Recognition of a Dysgonomonas minor capsid protein by a nanobody

An isoleucine projects from a helix of the target, a minor capsid protein from Dysgonomonas, and offers a nonpolar surface among charged neighbors. The starting nanobody meets it with both CDR1 and CDR3. All structures and outcomes here are computed rather than measured, with each change judged by how a prediction rates the interface.

Target sequence: MNLNYDIQKIEKALAEAIRIGNVTEKVFLGQRPNLKDTSMTDFTVVSVASQITDLSALGTCMCQIELFAKNLSNGEKNATKLSLLYSRLLTIFPIQNDIYLFDIHPTVIPLGDDNYGYNVIAILIQTHIKTL

Starting nanobody: QVQLVESGGGLVQAGGSLRLSCGASGTTSIFLAMGWYRQASGKQRELVASINNKGRADYADSVKGRFTISRDNAKNTVYLQMNSLKPEDTAVYYCKAATLRGYGASEYWGQGTQVTVSS

Predicted starting complex, target first:
Amino acid sequence: MNLNYDIQKIEKALAEAIRIGNVTEKVFLGQRPNLKDTSMTDFTVVSVASQITDLSALGTCMCQIELFAKNLSNGEKNATKLSLLYSRLLTIFPIQNDIYLFDIHPTVIPLGDDNYGYNVIAILIQTHIKTL
Amino acid sequence: QVQLVESGGGLVQAGGSLRLSCGASGTTSIFLAMGWYRQASGKQRELVASINNKGRADYADSVKGRFTISRDNAKNTVYLQMNSLKPEDTAVYYCKAATLRGYGASEYWGQGTQVTVSS
């Protein structure tokens, strides 16, 4: 079993890169956090969104980044903020270190209103994982 | 071993300018982000400015329009041009660099350089 395929480690690595890149202040792993503070600002959720495939020389999977922009005070989507967050995200890729290569896959998914005060877009991240 | 060394701090009159530099040694890797934090006496350390390896800069509201961050990836060096300095900018300024290593962040800090802005 290659420890580099551990889903939590993959999600942590990608989340830390997003945090270092200052895309949003808060970055969460796996799923949307419980909302305890209605004043919470924009945030990002990072997850492994596909099976991990071992191709012997490398592993591959797809990760997903969900950008959550707080709705305007009238409840409407803040499209300007979503575009800003997306443009920030683009500036940090590709990311490569000693274990992972993360890069934008040309798929953006408008997920719409989450019914908790945010509009969401998802971006897919092609992920390559070093086997050695 | 990675080391960050700040320079350029000192005493300056209000309205004046200073340029801080921070060079990284002990690595050839380009950091994903470099930046400046400051800590005034009795206060928490706060972000001043950061810049990623592709040149996107982010600033604290208190310094926008007055401070400019830049970096030279070939020299592994980050700069902070501080103009129109105010007494409120008095603090120890710390350089930070961060990259992704293994499964997580590797973050490095300099020793700090004092900036004092007199009335």
């Amino acid at each position: 079993m290659n420890l580099n395929y551990d889903i939590q480690k993959i999600e942590k690595a990608l989340a830390e890169a997003i945090r270092i890149g200052n895309v949003t202040e808060k970055v969460f792993l796996g799923q949307r956090p419980n909302l305890k503070d209605t004043s919470m600002t924009d945030f990002t959720v990072v997850s492994v969104a596909s099976q991990i495939t071992d191709l012997s020389a490398l592993g591959t999977c797809m990760c997903q980044i969900e950008l959550f922009a707080k709705n305007l005070s009238n409840g409407e989507k803040n499209a300007t903020k979503l575009s800003l967050l997306y443009s920030r995200l683009l500036t940090i890729f590709p990311i490569q270190n000693d274990i992972y290569l993360f890069d934008i896959h040309p798929t953006v998914i408008p997920l719409g209103d989450d019914n908790y005060g945010y509009n969401v877009i998802a971006i897919l991240i092609q992920t390559h994982i070093k086997t050695l | 071993q990675v080391q960050l060394v700040e320079s350029g701090g000192g005493l300056v009159q209000a309205g004046g300018s200073l340029r801080l530099s921070c060079g990284a040694s002990g690595t050839t890797s380009i950091f994903l982000a470099m930046g400046w934090y400051r800590q005034a006496s009795g206060k928490q350390r706060e972000l001043v400015a950061s810049i990623n390896n592709k040149g996107r800069a982010d600033y604290a509201d208190s310094v926008k329009g007055r401070f400019t961050i830049s970096r030279d990836n070939a020299k592994n060096t980050v700069y902070l041009q501080m103009n129109s300095l105010k007494p409120e900018d008095t603090a120890v300024y710390y350089c930070k660099a961060a990259t992704l290593r293994g499964y997580g962040a590797s973050e490095y800090w300099g020793q700090g350089t004092q900036v004092t802005v007199s009335s």

Numbering runs sequentially along each chain and follows no antibody scheme. The isoleucine is target Ile20, and binder Leu32, Ala98 and Ala105 rest against it. CDR2 forms hydrogen bonds around target Thr91, while the CDR3 backbone engages the target loop at Asn97 and Asp98. Each variant is made from, and compared with, the best design so far, called the parent.

1. The variant p.Ser29Phe/p.Leu32Ile/p.Asn52Thr scores above the starting design and becomes the parent. In CDR1, Phe29 reaches target Asn97, where serine had no lasting contact. Leu32 met only target Ile20, but Ile32 also touches Ala17, Ile92 and Ile95. In CDR2, Thr52 retains hydrogen bonding to target Thr91 and adds packing against Thr91 and Ile92. Fuller nonpolar contact plausibly outweighs the lost links from binder Asp58 and Glu107 to target Asn22 and Arg19, although no single change can be credited.

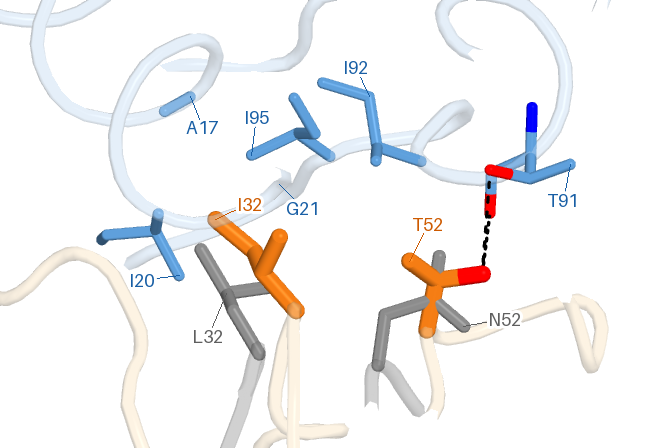
The changes p.Leu32Ile/p.Asn52Thr are shown near target Ile20, Thr91 and Ile92, with old side chains gray, new ones orange and target residues blue. These views use one predicted model apiece and draw its polar contacts as dashes; the text follows the consensus of the predictions, so the two can differ.

2. With p.Asn53Asp/p.Arg101Ser/p.Gly102Ser, the design scores far below the parent and is dropped. In the parent, binder Asn53 hydrogen-bonds to the backbone of target Pro94, and the binder's Gly102 backbone bonds to target Asn97 and Asp98, which binder Arg101 only grazes. The variant cannot be placed reliably, so its contacts offer no explanation. Losing asparagine's donor group or glycine's flexibility could contribute.

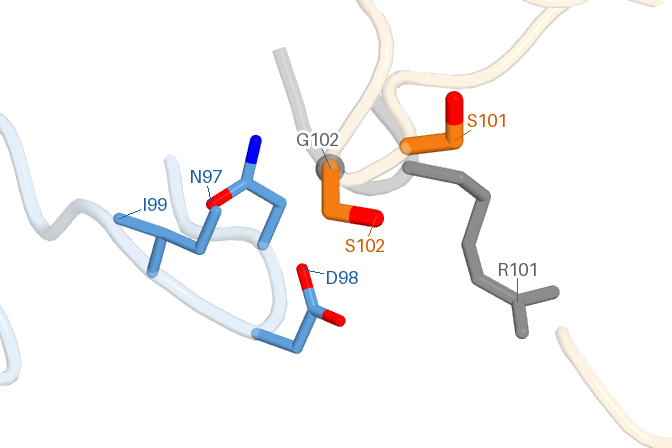
The changes p.Arg101Ser/p.Gly102Ser appear beside target Asn97, Asp98 and Ile99.

3. The single change p.Thr99Asn is expected to help and is carried forward. Threonine at this CDR3 position only brushes target Ile20, whereas asparagine forms a hydrogen bond to the backbone of target Gln96. The amide's longer reach probably puts an underused position to work.

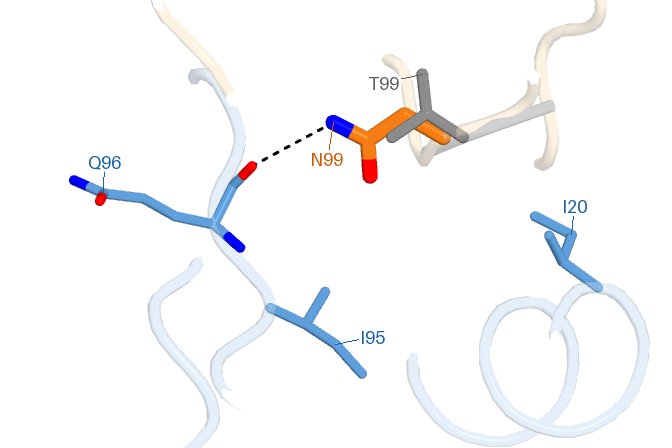
Target Ile20, Ile95 and Gln96 are drawn around p.Thr99Asn.

4. The change p.Asp58Glu scores level with the parent and is not kept. An extra methylene turns this CDR2 residue's marginal contact with target Asn22 into a hydrogen bond. The bond may simply repay the cost of shedding water and ordering a longer side chain.

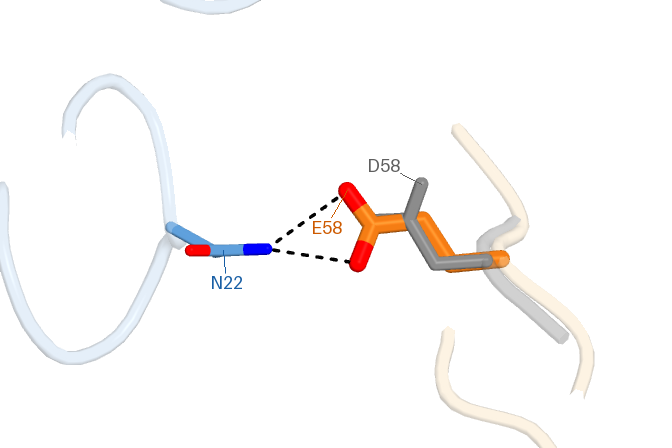
The change p.Asp58Glu is shown with target Asn22.

5. The combination p.Arg56Met/p.Asn99Leu/p.Gly102Pro is computed to be strongly unfavorable, and the parent stands. Arg56 in CDR2 lies against target Thr91 and Arg88, so methionine would relieve a close pairing of like charges. In CDR3, however, Leu99 cannot make a side-chain hydrogen bond to target Gln96, and Pro102 lacks a backbone NH to offer the loop at target Asn97 and Asp98. No dependable complex emerges, and the cause remains unresolved.

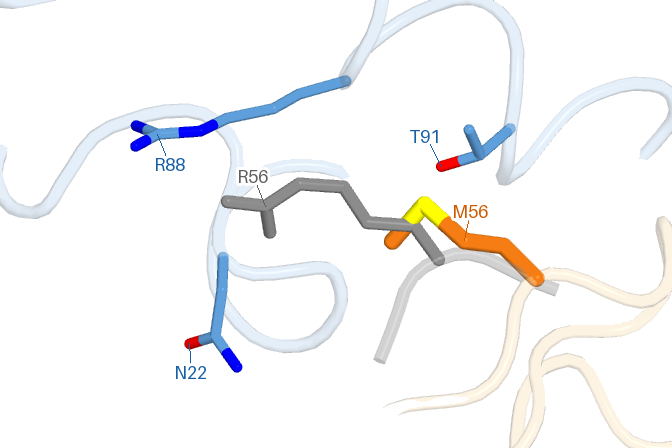
Target Asn22, Arg88 and Thr91 accompany p.Arg56Met.

6. The variant p.Phe29Glu/p.Asn53Ser/p.Tyr103Asp is computed to be neutral and is set aside. Binder Glu29 largely gives up phenylalanine's packing on target Gln96 through Asp98. Binder Ser53 bonds to the target Thr91 backbone but loses Ile92 and Pro94, and binder Asn99 loses its hydrogen bond. In CDR3, Asp103 trades tyrosine's contacts with target Asn4, Ile99 and Tyr100 for packing on Lys12 and Ala13 and a salt bridge to Lys12. Gains and losses may cancel.

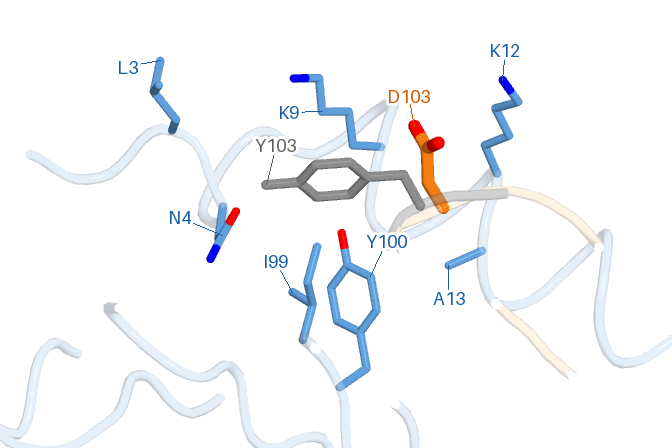
The change p.Tyr103Asp appears among target Asn4, Lys9, Lys12, Ala13, Ile99 and Tyr100.

7. On its own, p.Leu100Ser is expected to hurt, so leucine stays. This CDR3 side chain spans target Ala13, Glu16 and Ala17 on the helix and Ile95 and Asn97 on the loop. Serine gains a hydrogen bond to the target Ala13 backbone but surrenders most of that packing, and the hydrogen bonds of binder Gly102 and Tyr103 also disappear. Leucine's nonpolar bulk appears to seat the neighboring stretch of CDR3.

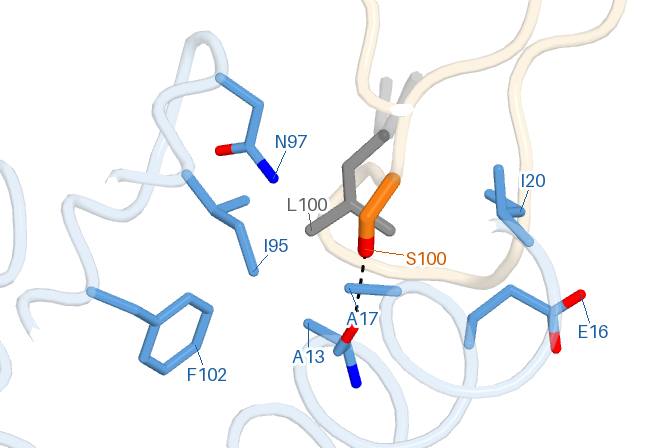
Target Ala13, Glu16, Ala17, Ile95 and Asn97 surround p.Leu100Ser.

8. The set p.Asn53Leu/p.Tyr103Glu/p.Gly104Asp is computed to be favorable and supplies the new parent. Binder Leu53 keeps the backbone bond to target Thr91 and the contact with Ile92, and replaces a hydrogen bond to Pro94 with packing. Binder Glu103 leaves target Asn4, Ile99 and Tyr100 to lie along Lys9, Lys12 and Ala13. Binder Asp104 forms a salt bridge with target Lys12, where glycine had no steady partner. Both the nonpolar fit and the charge complementarity could help, but their shares cannot be separated.

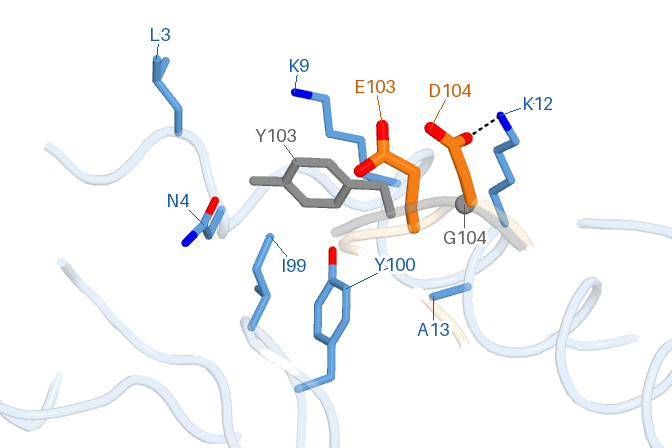
The changes p.Tyr103Glu/p.Gly104Asp are drawn with target Asn4, Lys9, Lys12, Ala13 and Tyr100.

9. The variant p.Phe29Leu/p.Leu100Arg/p.Gly102Asp scores far below the parent and is discarded. All three original binder residues contact target Asn97, and Leu100 also lies against target Ala13 and Ala17. Putting a charge on that nonpolar surface while restricting the backbone at binder position 102 may unseat CDR3, but there is no trustworthy model of the complex to confirm this.

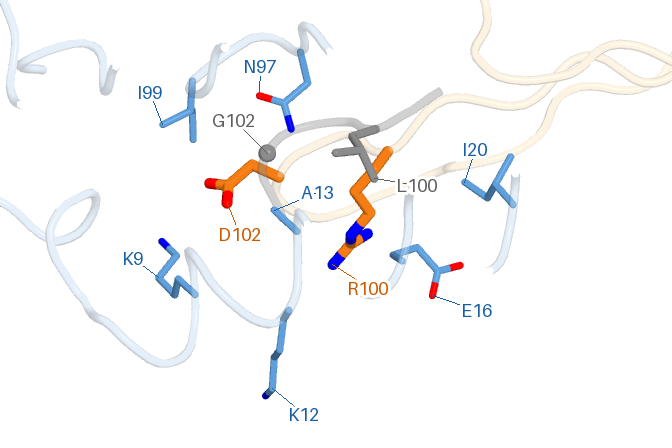
Target Lys12, Ala13, Glu16 and Asn97 are shown near p.Leu100Arg/p.Gly102Asp.

10. Together, p.Phe29Leu/p.Ile32Val/p.Thr52Pro are expected to hurt greatly, and none is retained. Leucine removes the ring that covers target Gln96 through Asp98, and valine shortens the side chain lying between target Ile20 and Ile92. Proline removes the hydroxyl beside target Thr91 and constrains the CDR2 backbone. Any of these could matter, since the variant's placement is too uncertain to interpret.

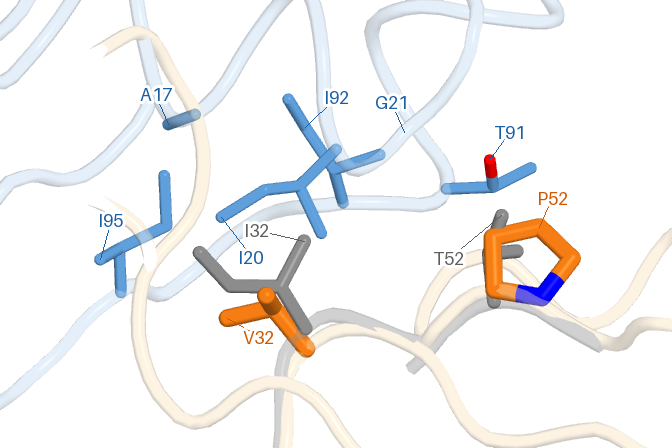
The changes p.Ile32Val/p.Thr52Pro are shown near target Ile20, Thr91 and Ile92, with the variant laid onto the parent's pose.

11. The change p.Asp104Gln makes little computed difference, and aspartate remains. The salt bridge to target Lys12 becomes a hydrogen bond, and binder Ala105 loses touch with target Glu16. A neutral polar partner for the lysine apparently serves about as well as a charged one.

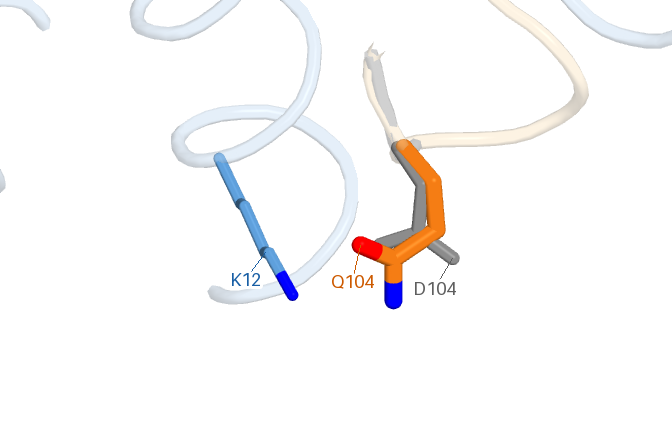
The change p.Asp104Gln appears with target Lys12.

12. The charge reversal p.Arg101Glu scores about the same as the parent and is not adopted. Either side chain at this CDR3 position only skims target Asn97 and Asp98. It probably faces mostly solvent, where its charge has little influence.

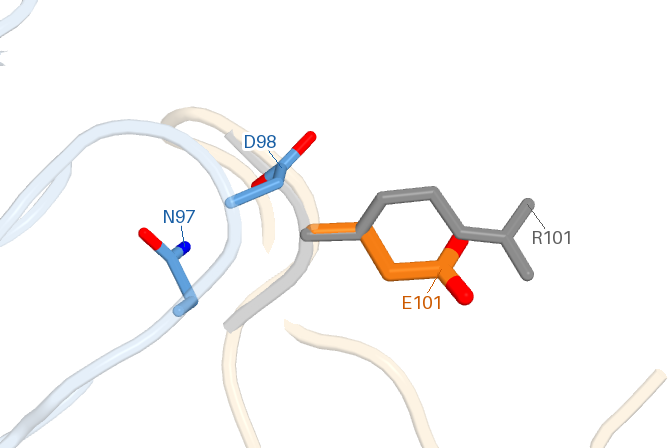
Target Asn97 and Asp98 are drawn beside p.Arg101Glu.

13. The variant p.Ile32Lys/p.Thr52Val/p.Ala98Thr is computed to be highly unfavorable, leaving the parent in place. The nanobody shifts, all three positions lose their hold on the patch around target Ile20 and Ile92, and binder Phe29 leaves the target loop. Burying lysine among isoleucines is a likely penalty. Valine's lack of a hydroxyl for target Thr91, or threonine's added bulk against target Ile20, may also contribute.

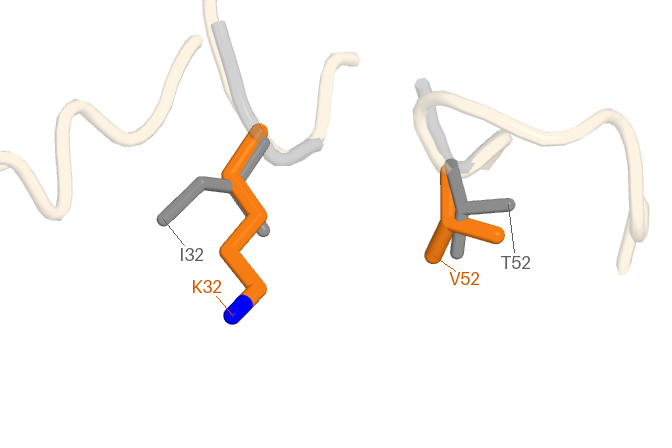
The changes p.Ile32Lys/p.Thr52Val are shown with the parent laid onto the variant's pose.

14. The change p.Lys54Arg is expected neither to help nor to hurt, so lysine is kept. Both residues, in CDR2, rest against target Thr91, pair with it backbone to backbone, and hydrogen-bond to the backbone of target Phe93. The two long, basic side chains seem interchangeable here.

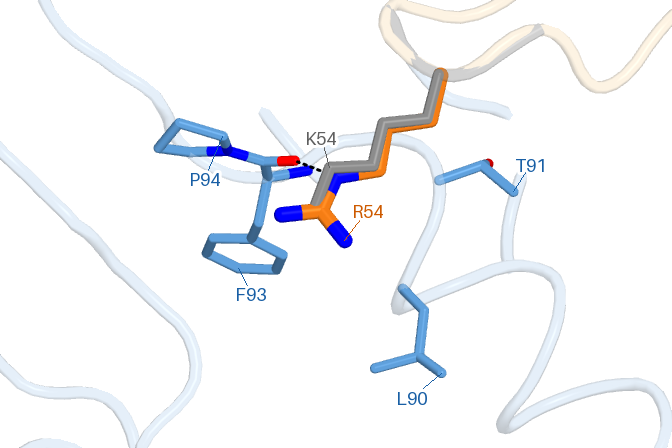
Target Leu90, Thr91, Phe93 and Pro94 frame p.Lys54Arg.

15. With p.Phe29Val/p.Ile32Ala/p.Gly102Ala, the design scores far below the parent and is rejected. The smaller CDR1 side chains offer less surface to the target loop and to the patch of target Ala17, Ile20, Ile92 and Ile95. Binder Ala102 adds a methyl group where the backbone approaches target Asn97 and Asp98. Lost packing and crowding are both conjectures, as the prediction finds no convincing arrangement.

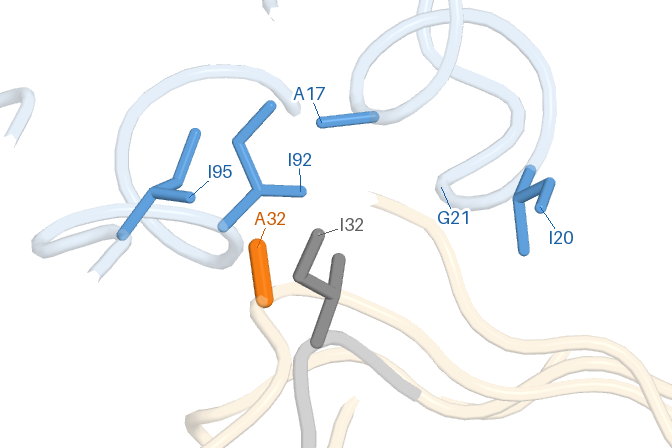
The change p.Ile32Ala is drawn among target Ala17, Ile20, Gly21, Ile92 and Ile95.

The best design overall is variant 8, which inherits the changes of variants 1 and 3 and so carries p.Ser29Phe/p.Leu32Ile/p.Asn52Thr/p.Asn53Leu/p.Thr99Asn/p.Tyr103Glu/p.Gly104Asp. It scores far above the starting nanobody, and its interface is predicted with confidence.

Final nanobody: QVQLVESGGGLVQAGGSLRLSCGASGTTFIFIAMGWYRQASGKQRELVASITLKGRADYADSVKGRFTISRDNAKNTVYLQMNSLKPEDTAVYYCKAANLRGEDASEYWGQGTQVTVSS

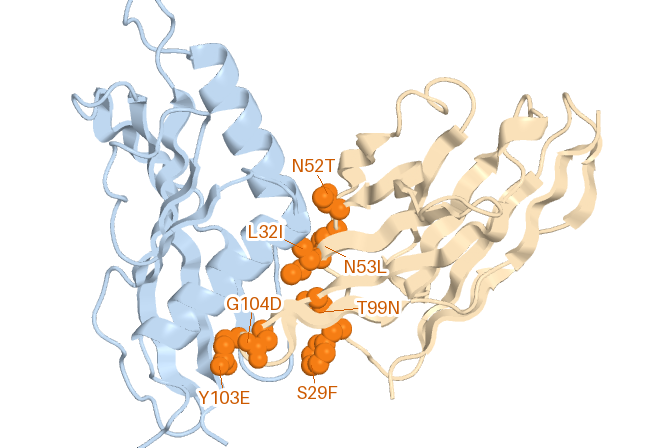
The whole final complex shows the target in pale blue, the binder in pale orange and the side chains that differ from the start as orange spheres.

The predictions favor a binder that covers the nonpolar surface of target Ala13, Ala17, Ile20, Ile92 and Ile95 with sizable aliphatic side chains. Binder Ile32 and Leu100 fill this role, flanked by the small Ala98 and Ala105, and the evidence is most direct for Leu100. In CDR2, they favor Thr52 for hydrogen bonding to target Thr91, Leu53 against target Pro94, and either lysine or arginine at position 54. The target loop from Gln96 to Asp98 is met by binder Phe29 and the Gly102 backbone. Asparagine is preferred to threonine at binder position 99, although its hydrogen bond is not evident in the final model.

The periphery is more permissive. Acidic or polar residues at binder positions 103 and 104 suit target Lys9 and Lys12, while the single changes at binder positions 58 and 101 bring no computed gain. The predictions argue against a small polar residue at binder position 100. They also caution against shrinking or charging binder Ile32, removing the Thr52 hydroxyl or replacing Gly102: every variant that does so scores far below its parent, though always in company with other changes.